Mutating a nanobody against sperm whale galectin

The target was galectin from Physeter macrocephalus: MAPSYSVPYTTPLPEGFEVGTVLRIRGVVNQEADRFHVNLMCSDETDSEIVLHFNPRLAESTVVINTMECGAWGSEERVLGGAFHRGQPFDLPTIAMHECFKVVVGDSESHEFIYRLPPKRARCLEVGGDVKLDLVKIF

The starting nanobody, numbered sequentially like the target, was: EVQLVESGGGLVQTGGSLRLSCTASGSISSIIALGWYRQVPGTQYELVAGINSKGDSKYEDSVKGRFTISRDNAKNTLYLQMNSLKPEDTGMYYCAGSEYRGYYMSWGQGTQVTVSS

The two are predicted to dock like this:
């Protein structure tokens, strides 16, 4: 039997996100998707701080990346997102580097998001929005 | 549905002070993130200040030491005390919050802050 991922999908990260950790997410963008998100959060609480918010927006052809600290969203970083298309599969490795998350959005394309919060504080993963998930794995 | 109403903007000379207020009403139980943002002309919105339920606060580097965020939970009101204002602080200031971690923002109407030389 293959694993099943119901969206919104939440799972604990009991050992946190250390330098060298890889989170790999694979799935399919819904046919009429507006947006989906991947959140690395400090806890599963509703008001948790978010170490990494990765938000492909199909309607805007953009990926929005941000954090939430102290009850507020931070300043956005925006990248032109060519890796995410409605109805198409995607493969999204996220790698904790020394000073940044490296988010791989294609075979030769990546974005480096400089840490605003320590990655080790990421204790919960959430994936939500207009997506189906095939794989969520931490190496 | 949540409503966010800002007030307190205006015209002030360099070195002056303003106090912004943001009152939340309506379906406020679903708002999990609330802060002050500003729109720098020709750019995206940027966070000015945030404060959590424990009183921890975060400030944009350019306003640290000059601005103070606070809240009055009894009035569902968020404040931004802005001291030592500079012309580069000119902009539209918004109270904004999100209902859920999907980043769907509810925005107030904004209040203009203009700092003259």
């Amino acid at each position: 039997m293959a694993p099943s991922y119901s969206v919104p999908y939440t799972t604990p990260l009991p050992e946190g996100f250390e330098v060298g950790t890889v989170l790999r997410i694979r799935g399919v963008v819904n046919q009429e998707a507006d947006r989906f998100h991947v959140n690395l959060m400090c806890s599963d609480e509703t008001d948790s701080e978010i170490v990494l918010h990765f938000n492909p927006r199909l309607a805007e052809s953009t990926v929005v990346i941000n954090t939430m600290e102290c009850g507020a969203w931070g300043s956005e970083e925006r990248v032109l997102g060519g890796a995410f298309h409605r109805g198409q599969p995607f493969d999204l490795p996220t790698i904790a580097m020394h000073e940044c998350f490296k988010v791989v959005v294609g075979d030769s394309e990546s974005h480096e998001f400089i840490y605003r919060l320590p990655p080790k504080r990421a204790r919960c993963l959430e994936v939500g929005g207009d997506v189906k998930l095939d794989l969520v794995k931490i190496f | 549905e949540v409503q966010l109403v800002e007030s307190g903007g205006g015209l002030v000379q360099t070195g002056g002070s303003l106090r912004l207020s943001c009152t939340a009403s309506g379906s406020i139980s679903s708002i999990i993130a609330l802060g002050w943002y500003r729109q720098v002309p020709g750019t995206q919105y940027e966070l000015v200040a945030g404060i959590n339920s424990k009183g921890d606060s975060k400030y944009e580097d350019s306003v640290k030491g000059r601005f103070t965020i606070s809240r009055d939970n009894a009035k569902n009101t968020l404040y931004l005390q802005m001291n030592s204002l500079k012309p580069e602080d000119t902009g539209m200031y918004y109270c904004a919050g999100s209902e859920y971690r999907g980043y769907y923002m509810s925005w107030g109407q904004g209040t203009q802050v203009t700092v003259s030389s």

Every structure and outcome here was predicted by a model, and none was tested experimentally.

Once I32Y was introduced into CDR1, the binder was predicted to bind about as before. Ile32 had rested against target Thr46, and the tyrosine did the same, finding no new partner for its ring or hydroxyl. The starting design remained the running best.

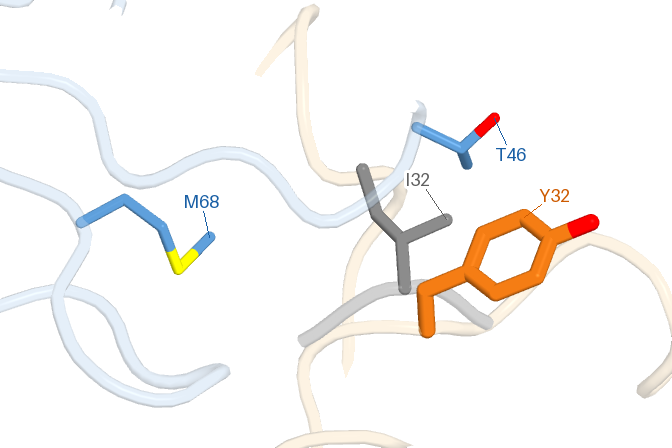
I32Y is shown near target Thr46 and Met68, with the old side chain gray, the new one orange and target residues blue. Dashes in these pictures mark polar contacts in a single prediction; the text follows the consensus of the predictions, so the two can differ.

The CDR3 mutant R101V/Y103H, modelled with the target, appeared to be a weaker binder and was dropped. Arg101 had formed a salt bridge with target Glu126, which valine could not replace. Tyr103 had lain against target His53, Val64, Trp73 and Glu76 and hydrogen-bonded to Asn66 and Glu76. Of these partners, histidine kept only His53, while picking up His37 and Asn55. Either mutation could have caused the decline.

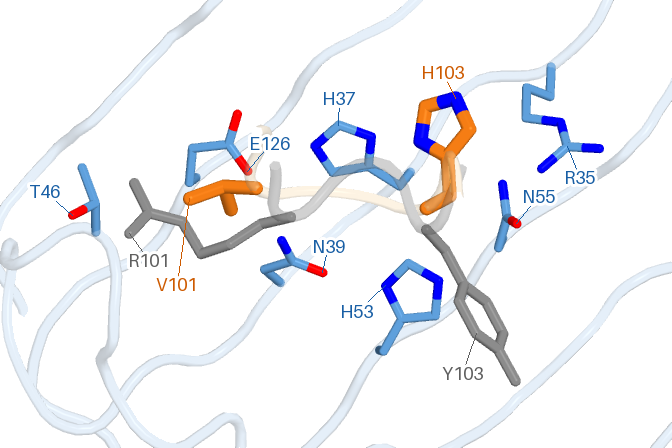
R101V and Y103H are shown with target Arg35, His37, Thr46, His53 and Glu126.

Modelling suggested that with R101Y/Y103F the binder roughly retained its affinity. Tyr101 found no lasting partner, while Phe103 sat against target His37, Asn39, His53 and Trp73. The binder shifted, losing the backbone hydrogen bond between its Asn52 and target Cys70. The phenyl ring may have compensated, but the contacts did not fully explain the tie. Neither mutation was kept.

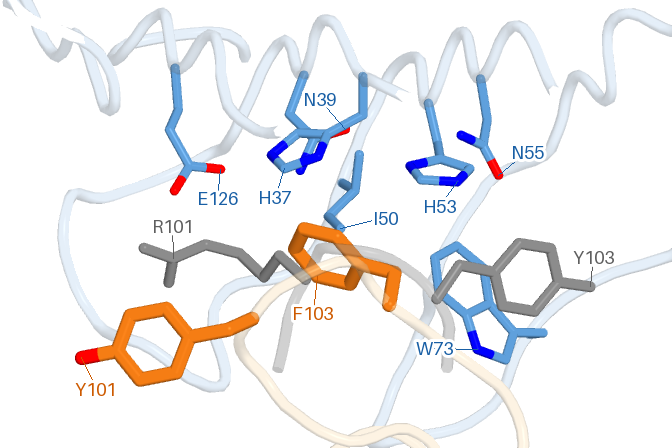
R101Y and Y103F are shown with target His37, Asn39, His53, Trp73 and Glu126.

By the model's reckoning, the CDR2 mutant N52W was a far weaker binder than the running best. Asn52 had fitted against target Cys70, their backbones joined by a hydrogen bond. With tryptophan, the binder could not be placed reliably. The indole may have been too bulky for such a close approach.

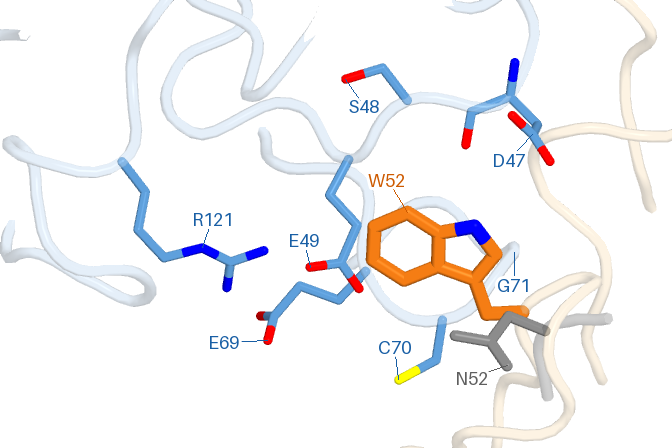
N52W is overlaid on the earlier design's pose near target Asp47, Glu49, Glu69 and Cys70.

For G35V in CDR1, the predicted binding was much weaker than that of the running best. Gly35 had made no consistent contact. Valine reached target Ala72, but binder Ile51 and Asn52 lost their backbone hydrogen bonds to Cys70. The added side chain probably disturbed the fit of this target loop.

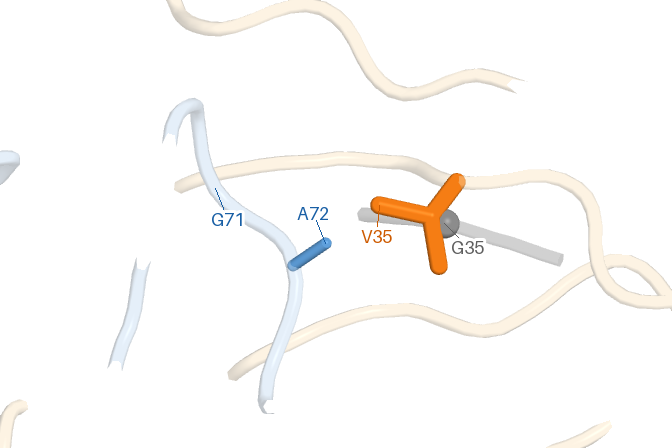
G35V is shown beside target Gly71 and Ala72.

S53P in CDR2 seemed to enhance the computed affinity, and this mutant became the running best. Ser53 had only grazed target Asp47, and proline held no persistent contact, so contacts did not explain the gain. Proline restricts the backbone and may have steadied the neighbouring residues that paired with target Cys70.

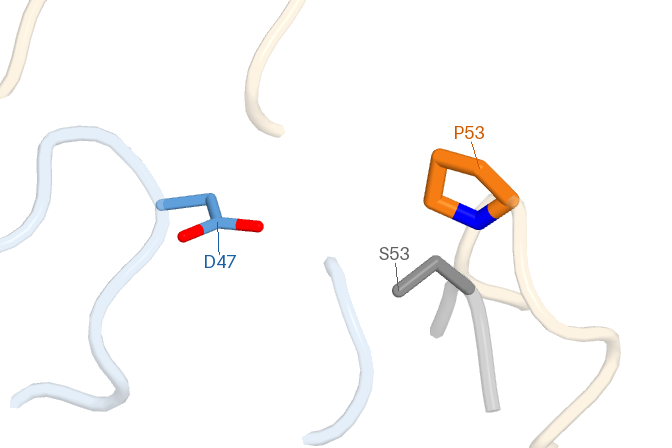
S53P is shown near target Asp47.

Once I32Y and L34I were introduced together, the binder was predicted to bind more tightly, and both were carried forward. Where Ile32 had touched target Thr46, Tyr32 now lay among Asp47, Ile50, Met68 and Trp73 and hydrogen-bonded to the Ser48 backbone, a mixed surface suited to a ring with a polar tip. Binder Ile34 preserved leucine's backbone bond to target Gly71, while Arg101 let go of target Glu45 and Ile50. Since I32Y alone had been neutral, its new seating may have depended on Ile34, Pro53 or both.

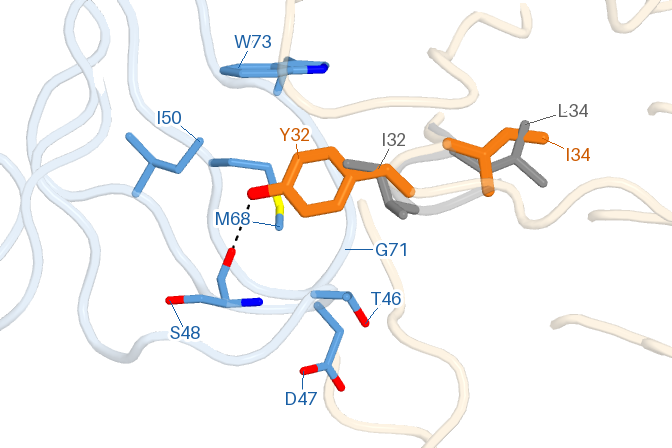
I32Y and L34I are shown with target Asp47, Ser48, Ile50, Met68, Gly71 and Trp73.

The N52Y/Y104F mutant, modelled with the target, appeared to be a far weaker binder. Asn52 had paired with target Cys70, and Tyr104 in CDR3 had hydrogen-bonded to target Asp34 and Arg35. No trustworthy binding geometry emerged for the mutant. The resemblance to N52W suggested crowding at position 52, though removing the Tyr104 hydroxyl could also have mattered.

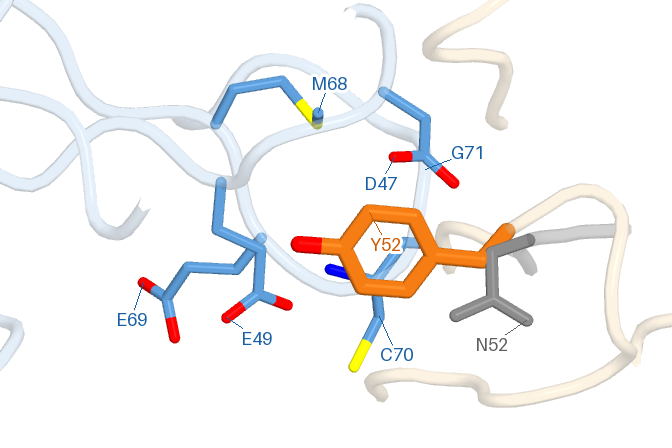
N52Y is overlaid on the earlier design's pose near target Glu69, Cys70 and Gly71.

Modelling suggested that with Y32L/S98N the binder lost much of its affinity. Leucine gave up the tyrosine's contacts and merely brushed target Thr46 and Gly71, while binder Ala33 parted from target Ala72 and Trp73. In CDR3, Asn98 kept serine's hydrogen bond to Trp73 and added packing against it. The contacts pointed toward position 32, but neither mutation was tested alone.

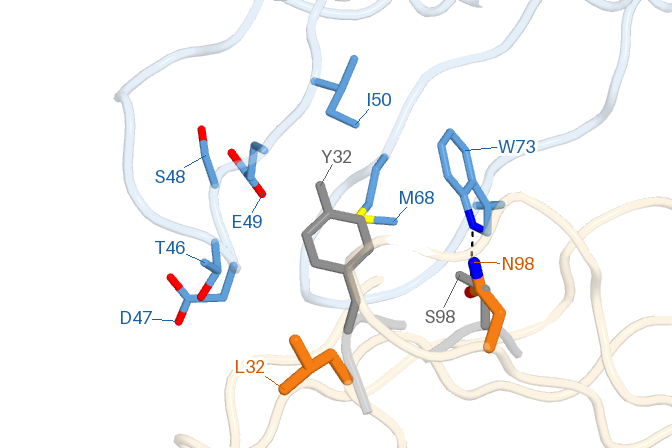
Y32L and S98N are shown with target Thr46, Ser48, Ile50, Met68 and Trp73.

By the model's reckoning, G35P bound far more weakly than the running best. Proline pressed against target Ala72, which glycine had hardly reached, and binder Tyr32 lost its hold on target Ser48, Ile50 and Trp73. A new salt bridge from binder Lys54 to target Asp47 did not rescue it. As with valine, filling this space apparently disrupted better contacts elsewhere.

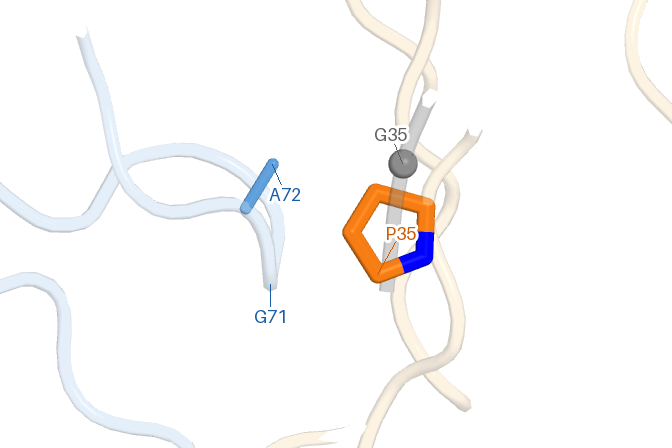
G35P is shown beside target Gly71 and Ala72.

For Y32I/Y104G, predicted binding fell sharply relative to the running best. Isoleucine returned to target Thr46, abandoning the broad patch that Tyr32 had covered, and binder Ala33 again lost target Ala72 and Trp73. Glycine had no side chain to replace Tyr104 against target Asp34 and Arg35. The costs of removing each tyrosine could not be separated.

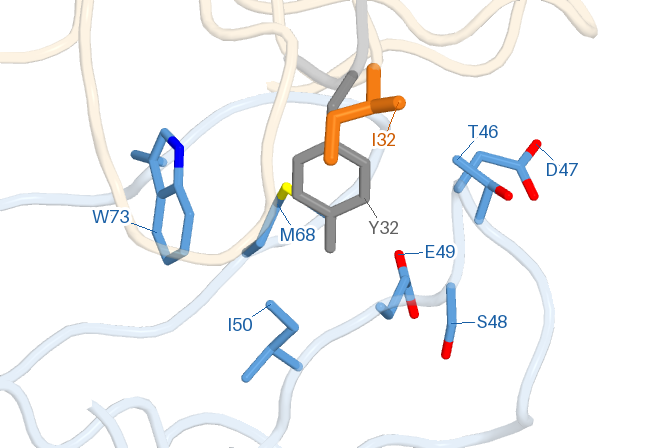
Y32I is shown with target Thr46, Asp47, Ser48, Ile50, Met68 and Trp73.

Y104E seemed to diminish the computed affinity greatly. Although glutamate could in principle pair with target Arg35, it made no stable contact, and the tyrosine's hydrogen bonds and packing vanished. Binder Tyr32 and Ala33 also came away from target Trp73. Loss of the ring was a plausible cause, perhaps compounded by repulsion from target Asp34.

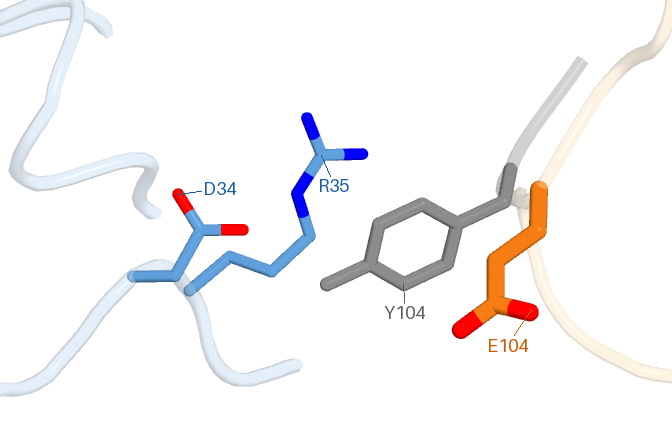
Y104E is shown with target Asp34 and Arg35.

Once Y104Q was introduced, the binder was predicted to bind much more loosely. Glutamine hydrogen-bonded to target Arg35 but reproduced neither the tyrosine's packing there nor its bond to Asp34. Binder Tyr32 and Ala33 again lost target Trp73. Because a neutral side chain also fared badly, charge alone was unlikely to explain the glutamate result.

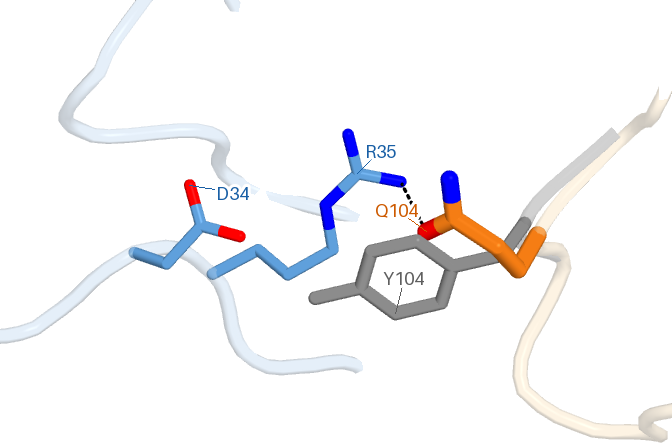
Y104Q is shown with target Asp34 and Arg35.

The CDR1 mutant A33S/I34Q, modelled in the complex, appeared to be a much weaker binder. Ala33 had nestled among target Met68, Ala72 and Trp73. Serine kept only Met68 of these and added a hydrogen bond to the Gly71 backbone. Binder Gln34 lost isoleucine's backbone bond to that glycine, and Tyr32 lost target Asp47, Ser48 and Ile50. This stretch seemed to prefer nonpolar residues, though either mutation might have been responsible.

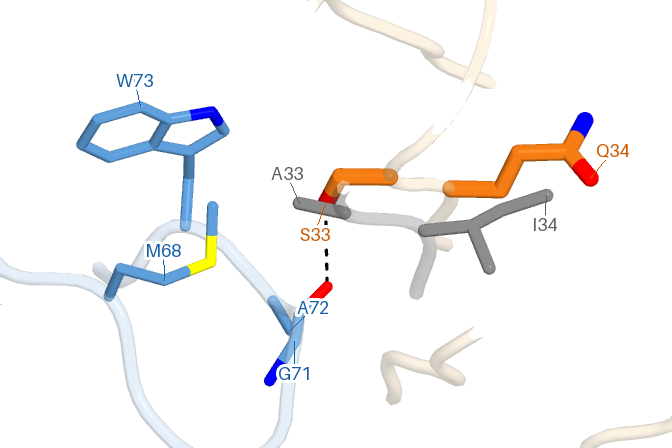
A33S and I34Q are shown with target Met68, Gly71, Ala72 and Trp73.

Modelling suggested that M105L in CDR3 cost the binder a great deal of affinity. Leucine still touched target Trp73, as methionine had, but binder Tyr32 lost target Asp47 and Trp73, and Ala33 lost target Ala72. The branched side chain may have fitted less well than flexible methionine among the residues surrounding the tryptophan.

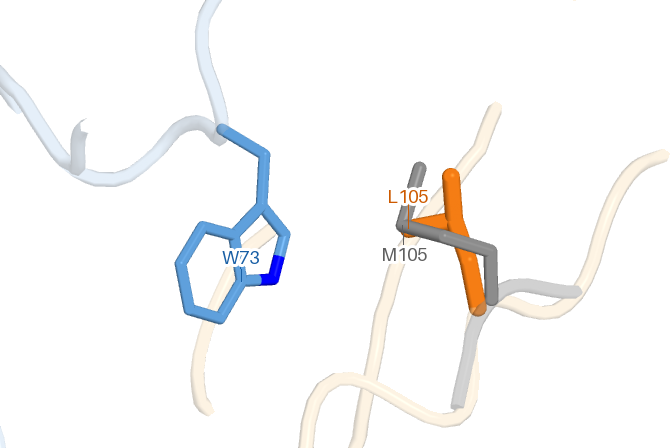
M105L is shown beside target Trp73.

By the model's reckoning, the CDR3 mutant G102D was a stronger binder than the running best, and it took that place. Like glycine, aspartate only skimmed target Arg35, His37 and His53, so no new contact accounted for the gain. A negative charge near the arginine and histidines may have been electrostatically favourable.

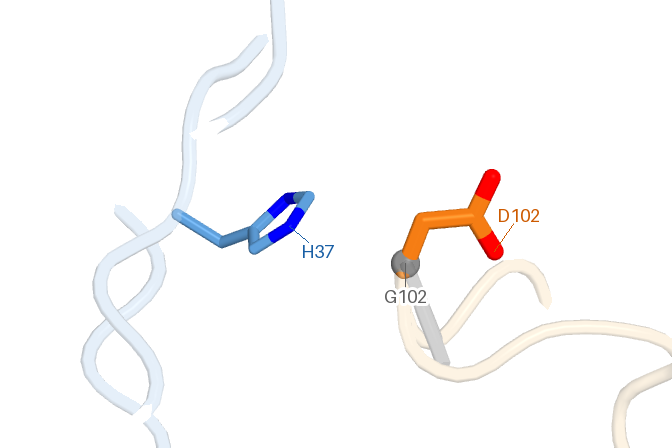
G102D is shown near target His37.

For Y104E, now alongside Asp102, predicted binding was weaker than that of the running best. Tyr104 had hydrogen-bonded to target Asp34 and lain against Arg35, whereas glutamate scarcely reached the arginine. Binder Tyr32 also lost target Asp47, Ser48 and Ile50. The penalty was smaller than before, but tyrosine stayed.

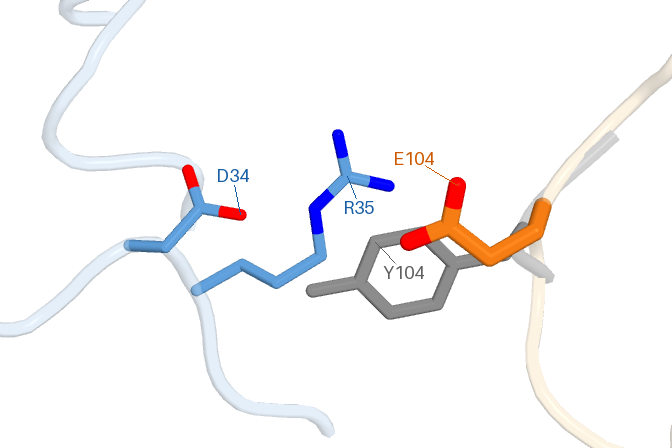
Y104E is shown near target Asp34 and Arg35.

The best design overall carried I32Y, L34I, S53P and G102D, and was predicted to bind far better than the start, with a confidently modelled interface: EVQLVESGGGLVQTGGSLRLSCTASGSISSIYAIGWYRQVPGTQYELVAGINPKGDSKYEDSVKGRFTISRDNAKNTLYLQMNSLKPEDTGMYYCAGSEYRDYYMSWGQGTQVTVSS

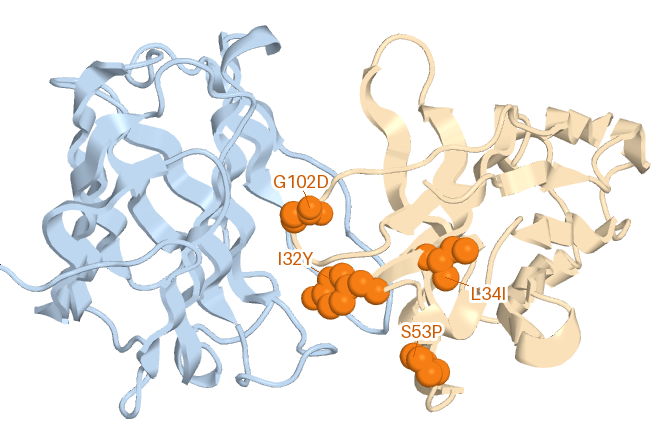
The final complex is shown with the target pale blue, the binder pale orange and the side chains that differ from the start as orange spheres.

The predictions favoured a binder that surrounded target Trp73 and paired with the backbone just before it. Binder Tyr32, Ala33, Tyr37, Ser98 and Met105 gathered around the tryptophan, while Ile34 bonded to target Gly71, and Ile51 and Asn52 to target Cys70. Binder Leu47 covered target Ala72, and Lys58 and Arg101 formed salt bridges with target Glu69 and Glu126, respectively.

The preferred binder side chains were tyrosine at 32 together with alanine at 33 and isoleucine at 34, glycine at 35, compact asparagine at 52, proline at 53, aspartate at 102, tyrosine at 104 and unbranched methionine at 105. At 101 and 103, arginine and tyrosine were matched by tyrosine and phenylalanine, but not by valine and histidine. The predictions argued against added bulk at 35, large aromatics at 52, a polar pair at 33 and 34, leucine at 105, and replacing Tyr32 or Tyr104. Even a conservative mutation or an added contact could weaken predicted binding when Tyr32 or the backbone pairing was disturbed along with it.